Side-chain chemistry at an antibody interface with Baseplate protein X

This site on Baseplate protein X asks an antibody to satisfy several kinds of chemistry at once. Strands and a free chain end expose backbone groups that need hydrogen-bond partners, while hydrophobic side chains lie among charged ones that are costly to take out of water.

Target: MTIYISKEGDQIDDIAYRYYNGMPGAYEAVLKANRGLSSRPHPLEAGVEIQLPPLEPPAETQEINLWD

Starting antibody Fv: VH: QVQLVESGGGVVRPGRSLRLSCAASGFTLSDNFMNWVRQAPGKGLEWVAYISAKGDIIYYRDSVKGRFTISRDDSKNTLYLQMNSLRTEDTAVYYCARGEKVPLRDGSYEFIMDVWGLGTTVTVSS VL: DIVMTQSPLSLSVTPGEPASISCRSSQSLVDPEGNNFLDWYLQKPGHSPQLLIYLASNRFSGVPDRFSGSGSGTEYTLKISRVEAEDVGVYYCMQGTQFPLTFGQGTKLEIK

Here is the predicted structure of the unmutated complex.
Amino acid sequence: MTIYISKEGDQIDDIAYRYYNGMPGAYEAVLKANRGLSSRPHPLEAGVEIQLPPLEPPAETQEINLWD
Amino acid sequence: QVQLVESGGGVVRPGRSLRLSCAASGFTLSDNFMNWVRQAPGKGLEWVAYISAKGDIIYYRDSVKGRFTISRDDSKNTLYLQMNSLRTEDTAVYYCARGEKVPLRDGSYEFIMDVWGLGTTVTVSS
Amino acid sequence: DIVMTQSPLSLSVTPGEPASISCRSSQSLVDPEGNNFLDWYLQKPGHSPQLLIYLASNRFSGVPDRFSGSGSGTEYTLKISRVEAEDVGVYYCMQGTQFPLTFGQGTKLEIK
């Protein structure tokens, strides 16, 4: 399980976009894995621990070795 | 010297409760993710529970969810596992393990179980 | 849950000879950055587990260089270039990508 530690001024959607290379559903997956993160003040303060869960790839992308 | 020492194991009948403790020394528990891992007699390792460094993210294996509670008391540098409604299949040696941060790229981290306790034995039998 | 399958489940090795243990996962263990979330542990007889290899190929501090890990995706290998008597025990692979964390069944290494 990958953990990201926030820097002062981070936004969750930007973190999700960068880590998951723009994959659809990343923001929602991060919120689901990090209970209460959406209700914290934004932008984030430094030192917030954010779990970055694996995403299920779309079925059609399996043929292109997604994540290799 | 970094060390984890479990205690609180014992022999109990099914349906009873036990509370395991894991005392940390040589490092500050509050900086670390923590795990409980168990091993039934003659069997392999089985992950049980996880708690984040801040204590706000918790996971359990399905077979213990609702019965076991992981917690931490950073003022005592101690991890706990409250085990309620114990079953015979919970019989195992229980280890606590430190989740040490390993840096990845772009300010992200992985956690590895780098320090394990000595284990405490829980036997649940009629 | 990700199922981890080790092969062989037991092996007996002459001291000084190489050993190889395979681990296969039911799902890819590779994250978007290309990291392989596969760790190897050794449990010596009568002892608690100890970390050997993390992220598929990195030796943990103090682990002799005769231990090496490799692999990617769903298939991983632990190799011991020259087995010594102190290497006796049970070897476990573990995936760290998602909860529940899951171990392989273990591979018991014995000396002939």

Every structure and outcome here comes from computed predictions of the interface, not from measurement. HC and LC mark the antibody's heavy and light chains, each numbered sequentially, and residues without a prefix belong to the target. Each candidate is built on and compared with the template, the best design so far.

1. HC F33E and HC Y109E exchange two aromatic residues for glutamate. HC F33, in CDR-H1, rests against I3 and E49, while HC Y109, in CDR-H3, contacts I5 and pairs its backbone with that of I3. Predicted binding is weaker, so the starting design remains the template. No reliable bound arrangement emerges. Charge probably suits these isoleucines poorly, though the two effects cannot be separated.

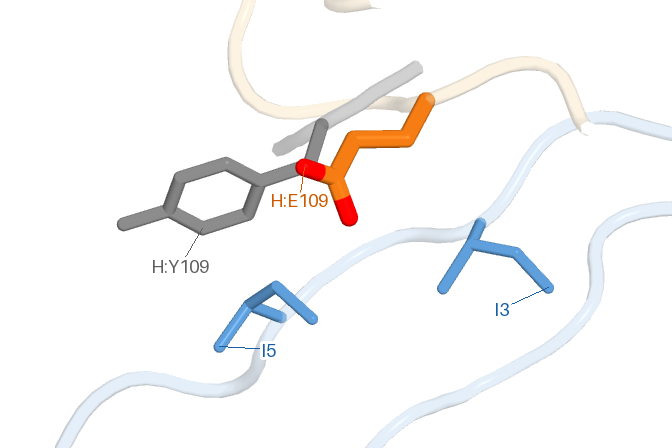
HC Y109E is shown with I3 and I5, with the old side chain gray, the new one orange and target residues blue. In every panel, a dashed line is a polar contact in that particular model; a bond that most other predictions lack is treated as absent in the text.

2. HC F111Y adds a hydroxyl to a CDR-H3 ring touching I3, and LC F37P removes a CDR-L1 ring touching M1 and T2. The pair weakens predicted binding and is dropped. The modelled complex is too uncertain to interpret. A buried hydroxyl or a loop distorted by proline could be responsible.

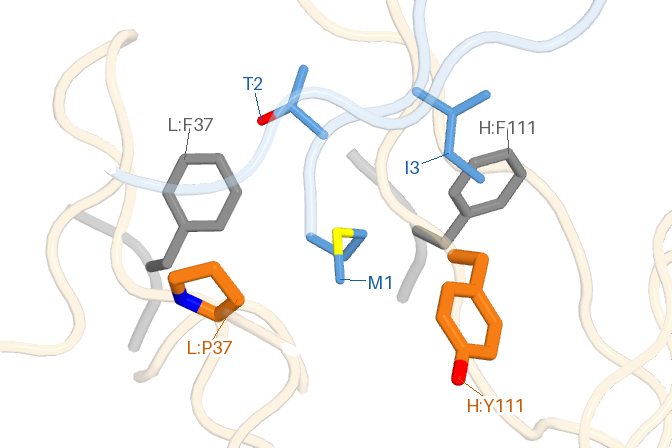
HC F111Y and LC F37P appear beside target M1, T2 and I3.

3. HC S108F enlarges a CDR-H3 serine that only grazes T2, I3 and Y4. Predicted binding is far stronger, and this candidate becomes the template. The phenylalanine lies against T2, Y4, Y19 and L52, apparently filling a largely hydrophobic recess that serine leaves empty. Elsewhere, HC L104 now meets T2, and LC T97 forms a backbone hydrogen bond with M1.

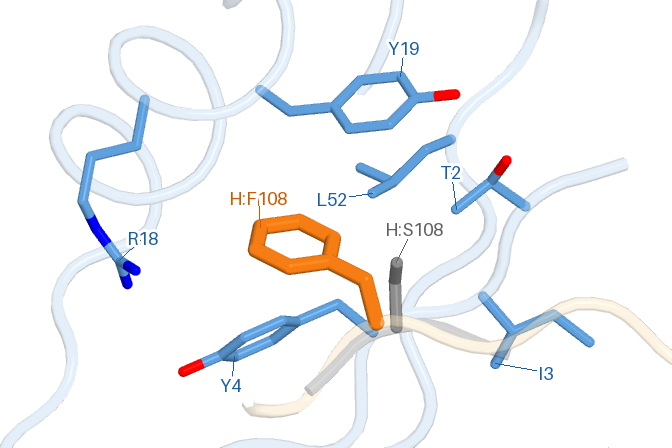
HC S108F is drawn among target T2, I3, Y4, R18, Y19 and L52.

4. HC E110Y in CDR-H3 comes with LC L101Y in CDR-L3. The glutamate just brushes M1, and the leucine has no lasting target contact. Together they give stronger predicted binding, and both are carried forward. HC Y110 still hardly reaches M1, but LC Y101 settles against it. In CDR-H2, HC Y59 takes over from HC Y50 in hydrogen bonding to Q51, and HC I57 reaches E49. Better enclosure of the methionine is a plausible cause, although neither replacement is tested alone.

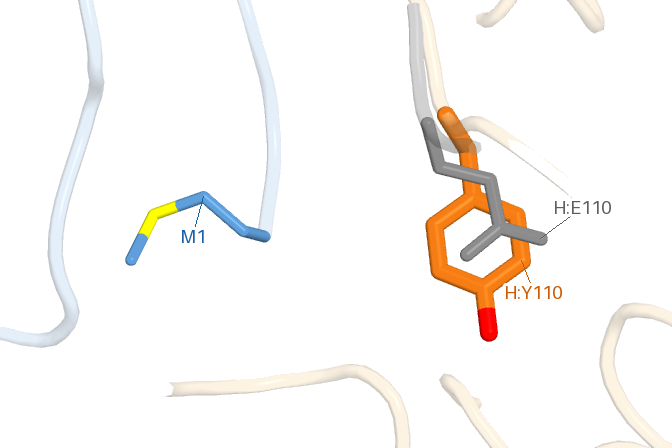
HC E110Y is shown with target M1.

5. LC F37E puts a carboxylate in place of the ring lying against M1 and T2. Binding is predicted to be weaker, and the phenylalanine stays. The glutamate hydrogen bonds to T2 but leaves M1, while HC S52 and HC K54 lose their bonds to E49. The new polar contact, even with gains elsewhere, seems not to repay the lost packing.

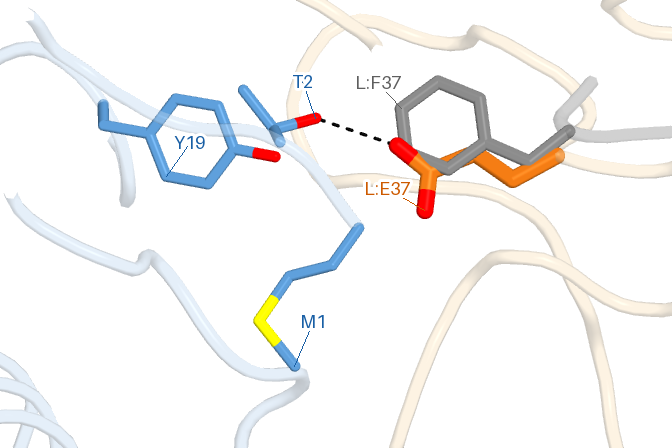
LC F37E appears with target M1, T2 and Y19.

6. LC D31L replaces a CDR-L1 aspartate that hydrogen bonds to Y19. The result is weaker predicted binding, leaving the template unchanged. Leucine touches P54 instead, and both the HC D106 salt bridge to K7 and the LC T97 bond to M1 disappear. This position probably needs a partner for the tyrosine hydroxyl, which a hydrocarbon cannot supply.

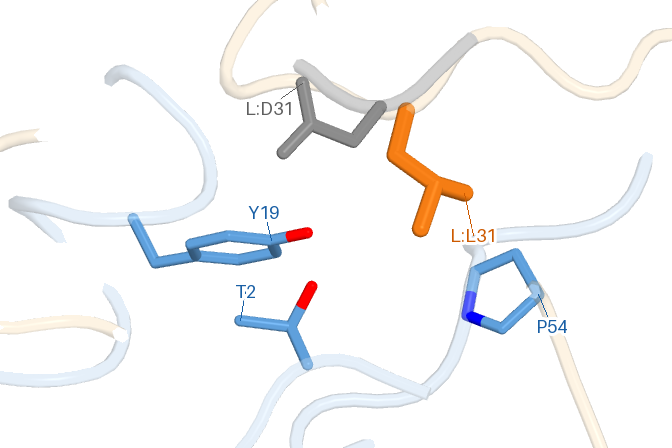
LC D31L is drawn with target T2, Y19 and P54.

7. HC G107V and LC F37T introduce branched side chains. The CDR-H3 glycine bonds backbone to backbone with I5, and the phenylalanine covers M1 and T2. Predicted binding is far weaker, and neither is kept. The antibody cannot be placed on the target with confidence. Glycine allows backbone angles that valine resists, so disturbed strand pairing is possible, but losing the LC ring may also contribute.

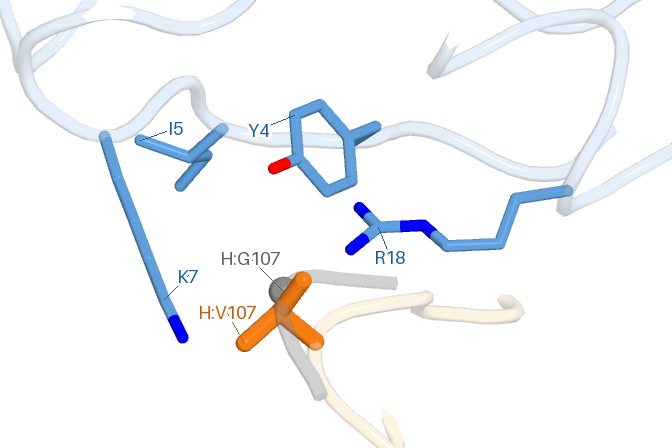
HC G107V is shown near target Y4, I5, K7 and R18.

8. HC F108L substitutes an aliphatic side chain for the ring that, in this template, contacts T2, Y4, I15, Y19 and L52. The candidate is set aside with far weaker predicted binding. Leucine retains T2, Y4 and Y19 but misses I15 and L52, and CDR-H2 hydrogen bonds to E49 are lost. Hydrophobicity alone appears insufficient without the ring's reach and shape.

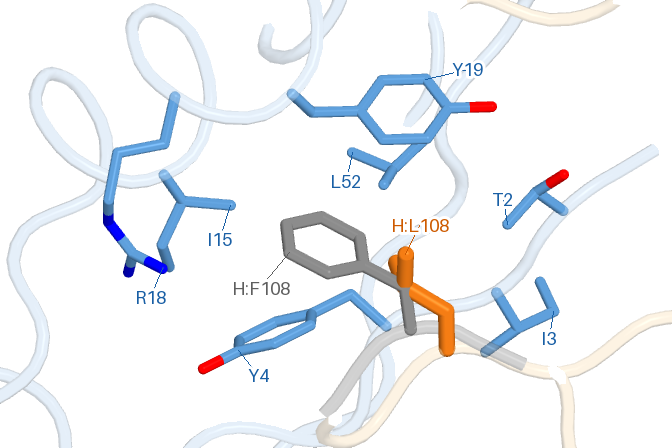
HC F108L appears among target T2, I3, Y4, I15, R18, Y19 and L52.

9. HC K54R is combined with LC F37E. The CDR-H2 lysine leans on E49, bonds to it through its own backbone, and also bonds to the G47 backbone; LC F37 contacts M1 and T2. Computed binding comes out weaker, and the template stands. Arginine preserves the lysine's contacts but brings positive charge near R40, and LC E37 again bonds to T2. Since LC F37E is unfavorable alone, any penalty from the arginine remains uncertain.

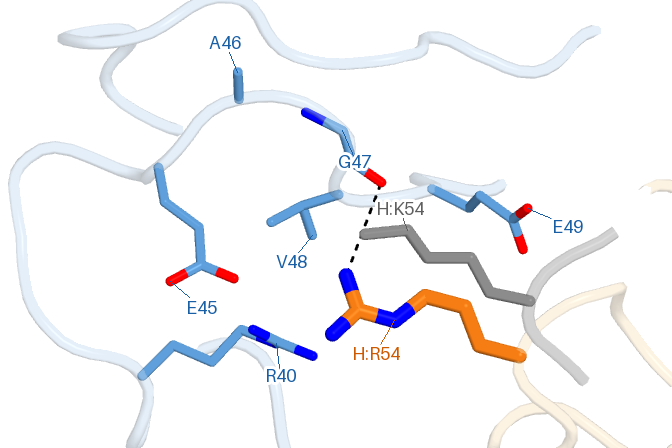
HC K54R is drawn with target R40 and the stretch from E45 to E49.

10. LC F37H places a smaller, more polar ring where phenylalanine meets M1 and T2. Predicted binding is essentially unchanged, and the template keeps phenylalanine. Histidine holds on to M1 but not T2, while contacts elsewhere are both gained and lost. The contrast with glutamate suggests that a flat ring against M1 is the useful feature.

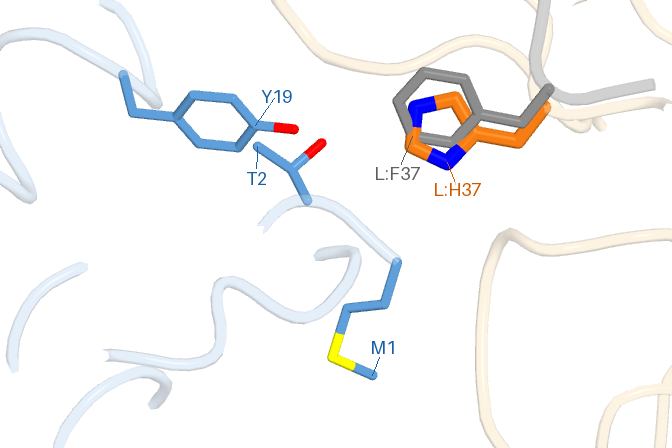
LC F37H is shown beside target M1, T2 and Y19.

11. HC L104D turns a CDR-H3 leucine resting on T2 into aspartate. Predicted binding becomes far weaker, so leucine is retained. The aspartate finds no consistent partner, and CDR-H2 contacts with E49 and Q51 rearrange. A short, charged side chain likely prefers water, uncovering the threonine that HC F108 also touches.

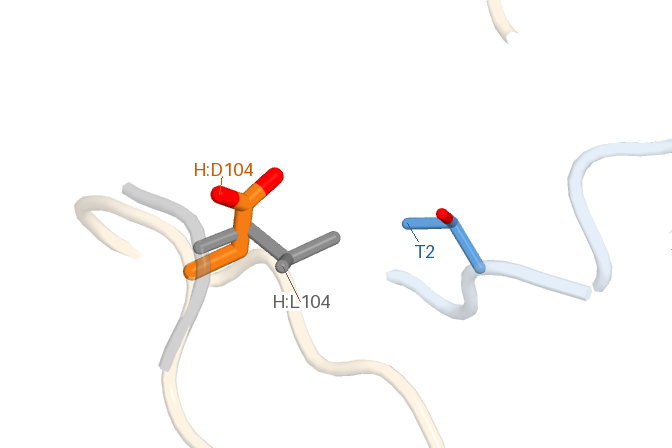
HC L104D appears with target T2.

12. HC A53H alters a CDR-H2 residue whose backbone bonds to E49, and LC Y101E alters a ring that contacts M1. This combination is predicted to bind far more weakly and is not kept. Histidine both touches and hydrogen bonds to E49, but HC S52 and HC K54 lose their hold on it, and LC E101 makes no stable target contact. Uncovering M1, crowding CDR-H2, or both could explain the decline.

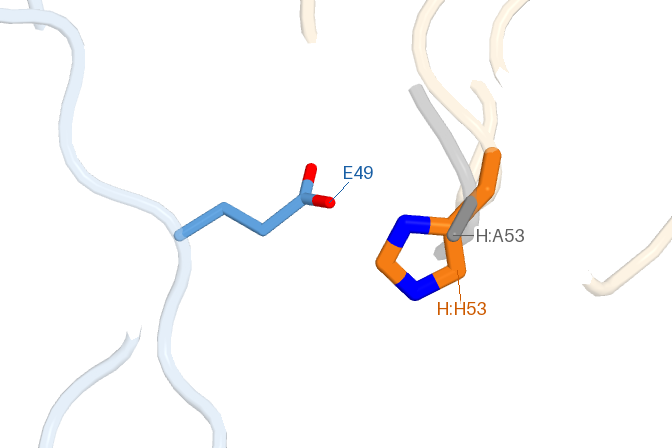
HC A53H is drawn with target E49.

13. HC D56N neutralizes a CDR-H2 aspartate lying close to the similarly charged E49. There is little difference in predicted binding, and the aspartate remains. Asparagine hydrogen bonds to the E49 backbone. Trading repulsion for a bond looks favorable, so the contacts do not explain this result.

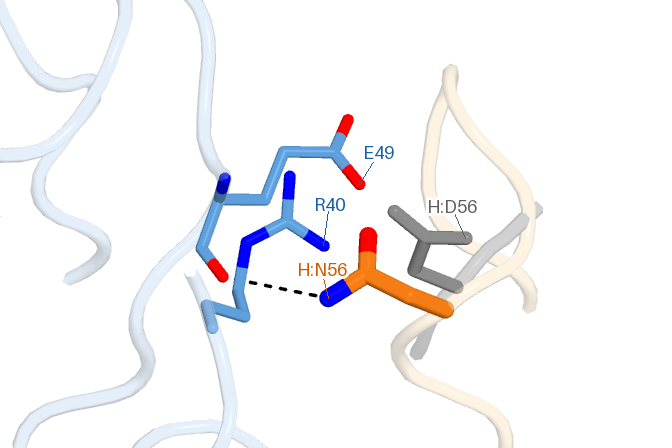
HC D56N is shown near target R40 and E49.

14. HC F108W enlarges the ring seated against T2, Y4, I15, Y19 and L52. Far weaker predicted binding follows, and phenylalanine is kept. Tryptophan touches T2, Y4, Y19 and L52 and adds R18, but loses I15. Since leucine also misses I15, the recess may require a close fit, with tryptophan too broad to sit as phenylalanine does.

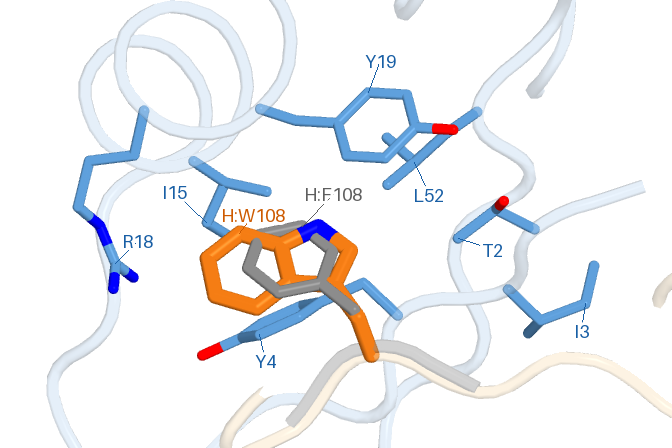
HC F108W appears among target T2, I3, Y4, I15, R18, Y19 and L52.

15. LC E33L replaces a CDR-L1 glutamate that has no persistent target contact in the template. Predicted binding is stronger, and the replacement is adopted. Leucine lies against Y19, LC D31 now packs there too, and HC F108 reaches R18, although HC R105 loses its bond to the R18 backbone. A nonpolar neighbor probably shields the tyrosine ring better than a carboxylate does.

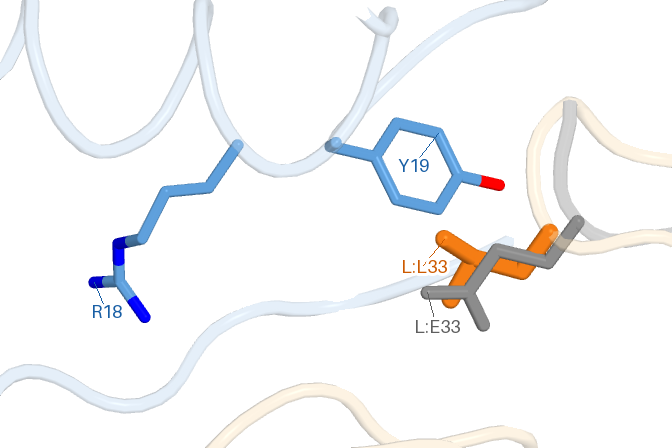
LC E33L is drawn beside target R18 and Y19.

The best design overall is candidate 15, which carries HC S108F, HC E110Y, LC E33L and LC L101Y. Its predicted binding is far stronger than that of the starting antibody, and its interface is modelled with confidence.

Final antibody Fv: VH: QVQLVESGGGVVRPGRSLRLSCAASGFTLSDNFMNWVRQAPGKGLEWVAYISAKGDIIYYRDSVKGRFTISRDDSKNTLYLQMNSLRTEDTAVYYCARGEKVPLRDGFYYFIMDVWGLGTTVTVSS VL: DIVMTQSPLSLSVTPGEPASISCRSSQSLVDPLGNNFLDWYLQKPGHSPQLLIYLASNRFSGVPDRFSGSGSGTEYTLKISRVEAEDVGVYYCMQGTQFPYTFGQGTKLEIK

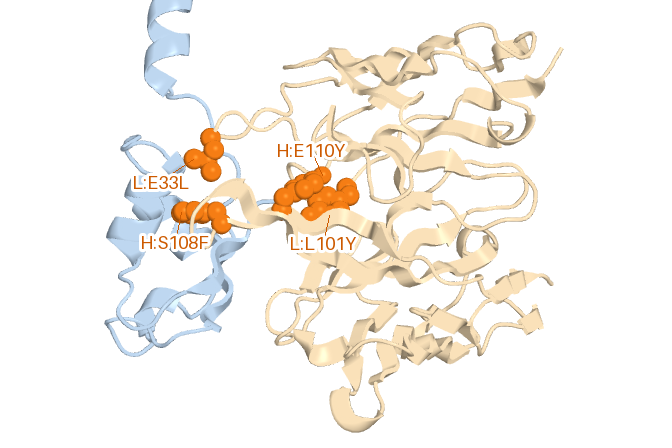
The whole final complex shows the target in pale blue and the antibody in pale orange, with side chains that differ from the start as orange spheres.

Against this target, the predictions favor a CDR-H3 that pairs with the first strand, through the backbones of HC G107 and HC Y109, and surrounds it with nonpolar side chains. The clearest preference is phenylalanine at HC 108, reaching toward I15 and L52, supported by HC L104 on T2. HC F33 and HC F111 cover I3, though neither is tested alone. Around M1, rings appear favored: LC F99, LC Y101, and phenylalanine or histidine at LC 37. Y19 is best served by a hydrogen-bonding aspartate at LC 31 and a hydrophobic residue at LC 33, while CDR-H2 supplies hydrogen bonds to G47, E49 and Q51.

The predictions argue against a smaller or larger side chain at HC 108, against acids at HC 104 or LC 37, and against removing the polar partner of Y19. They also suggest that a new hydrogen bond is a poor trade when it costs close nonpolar packing.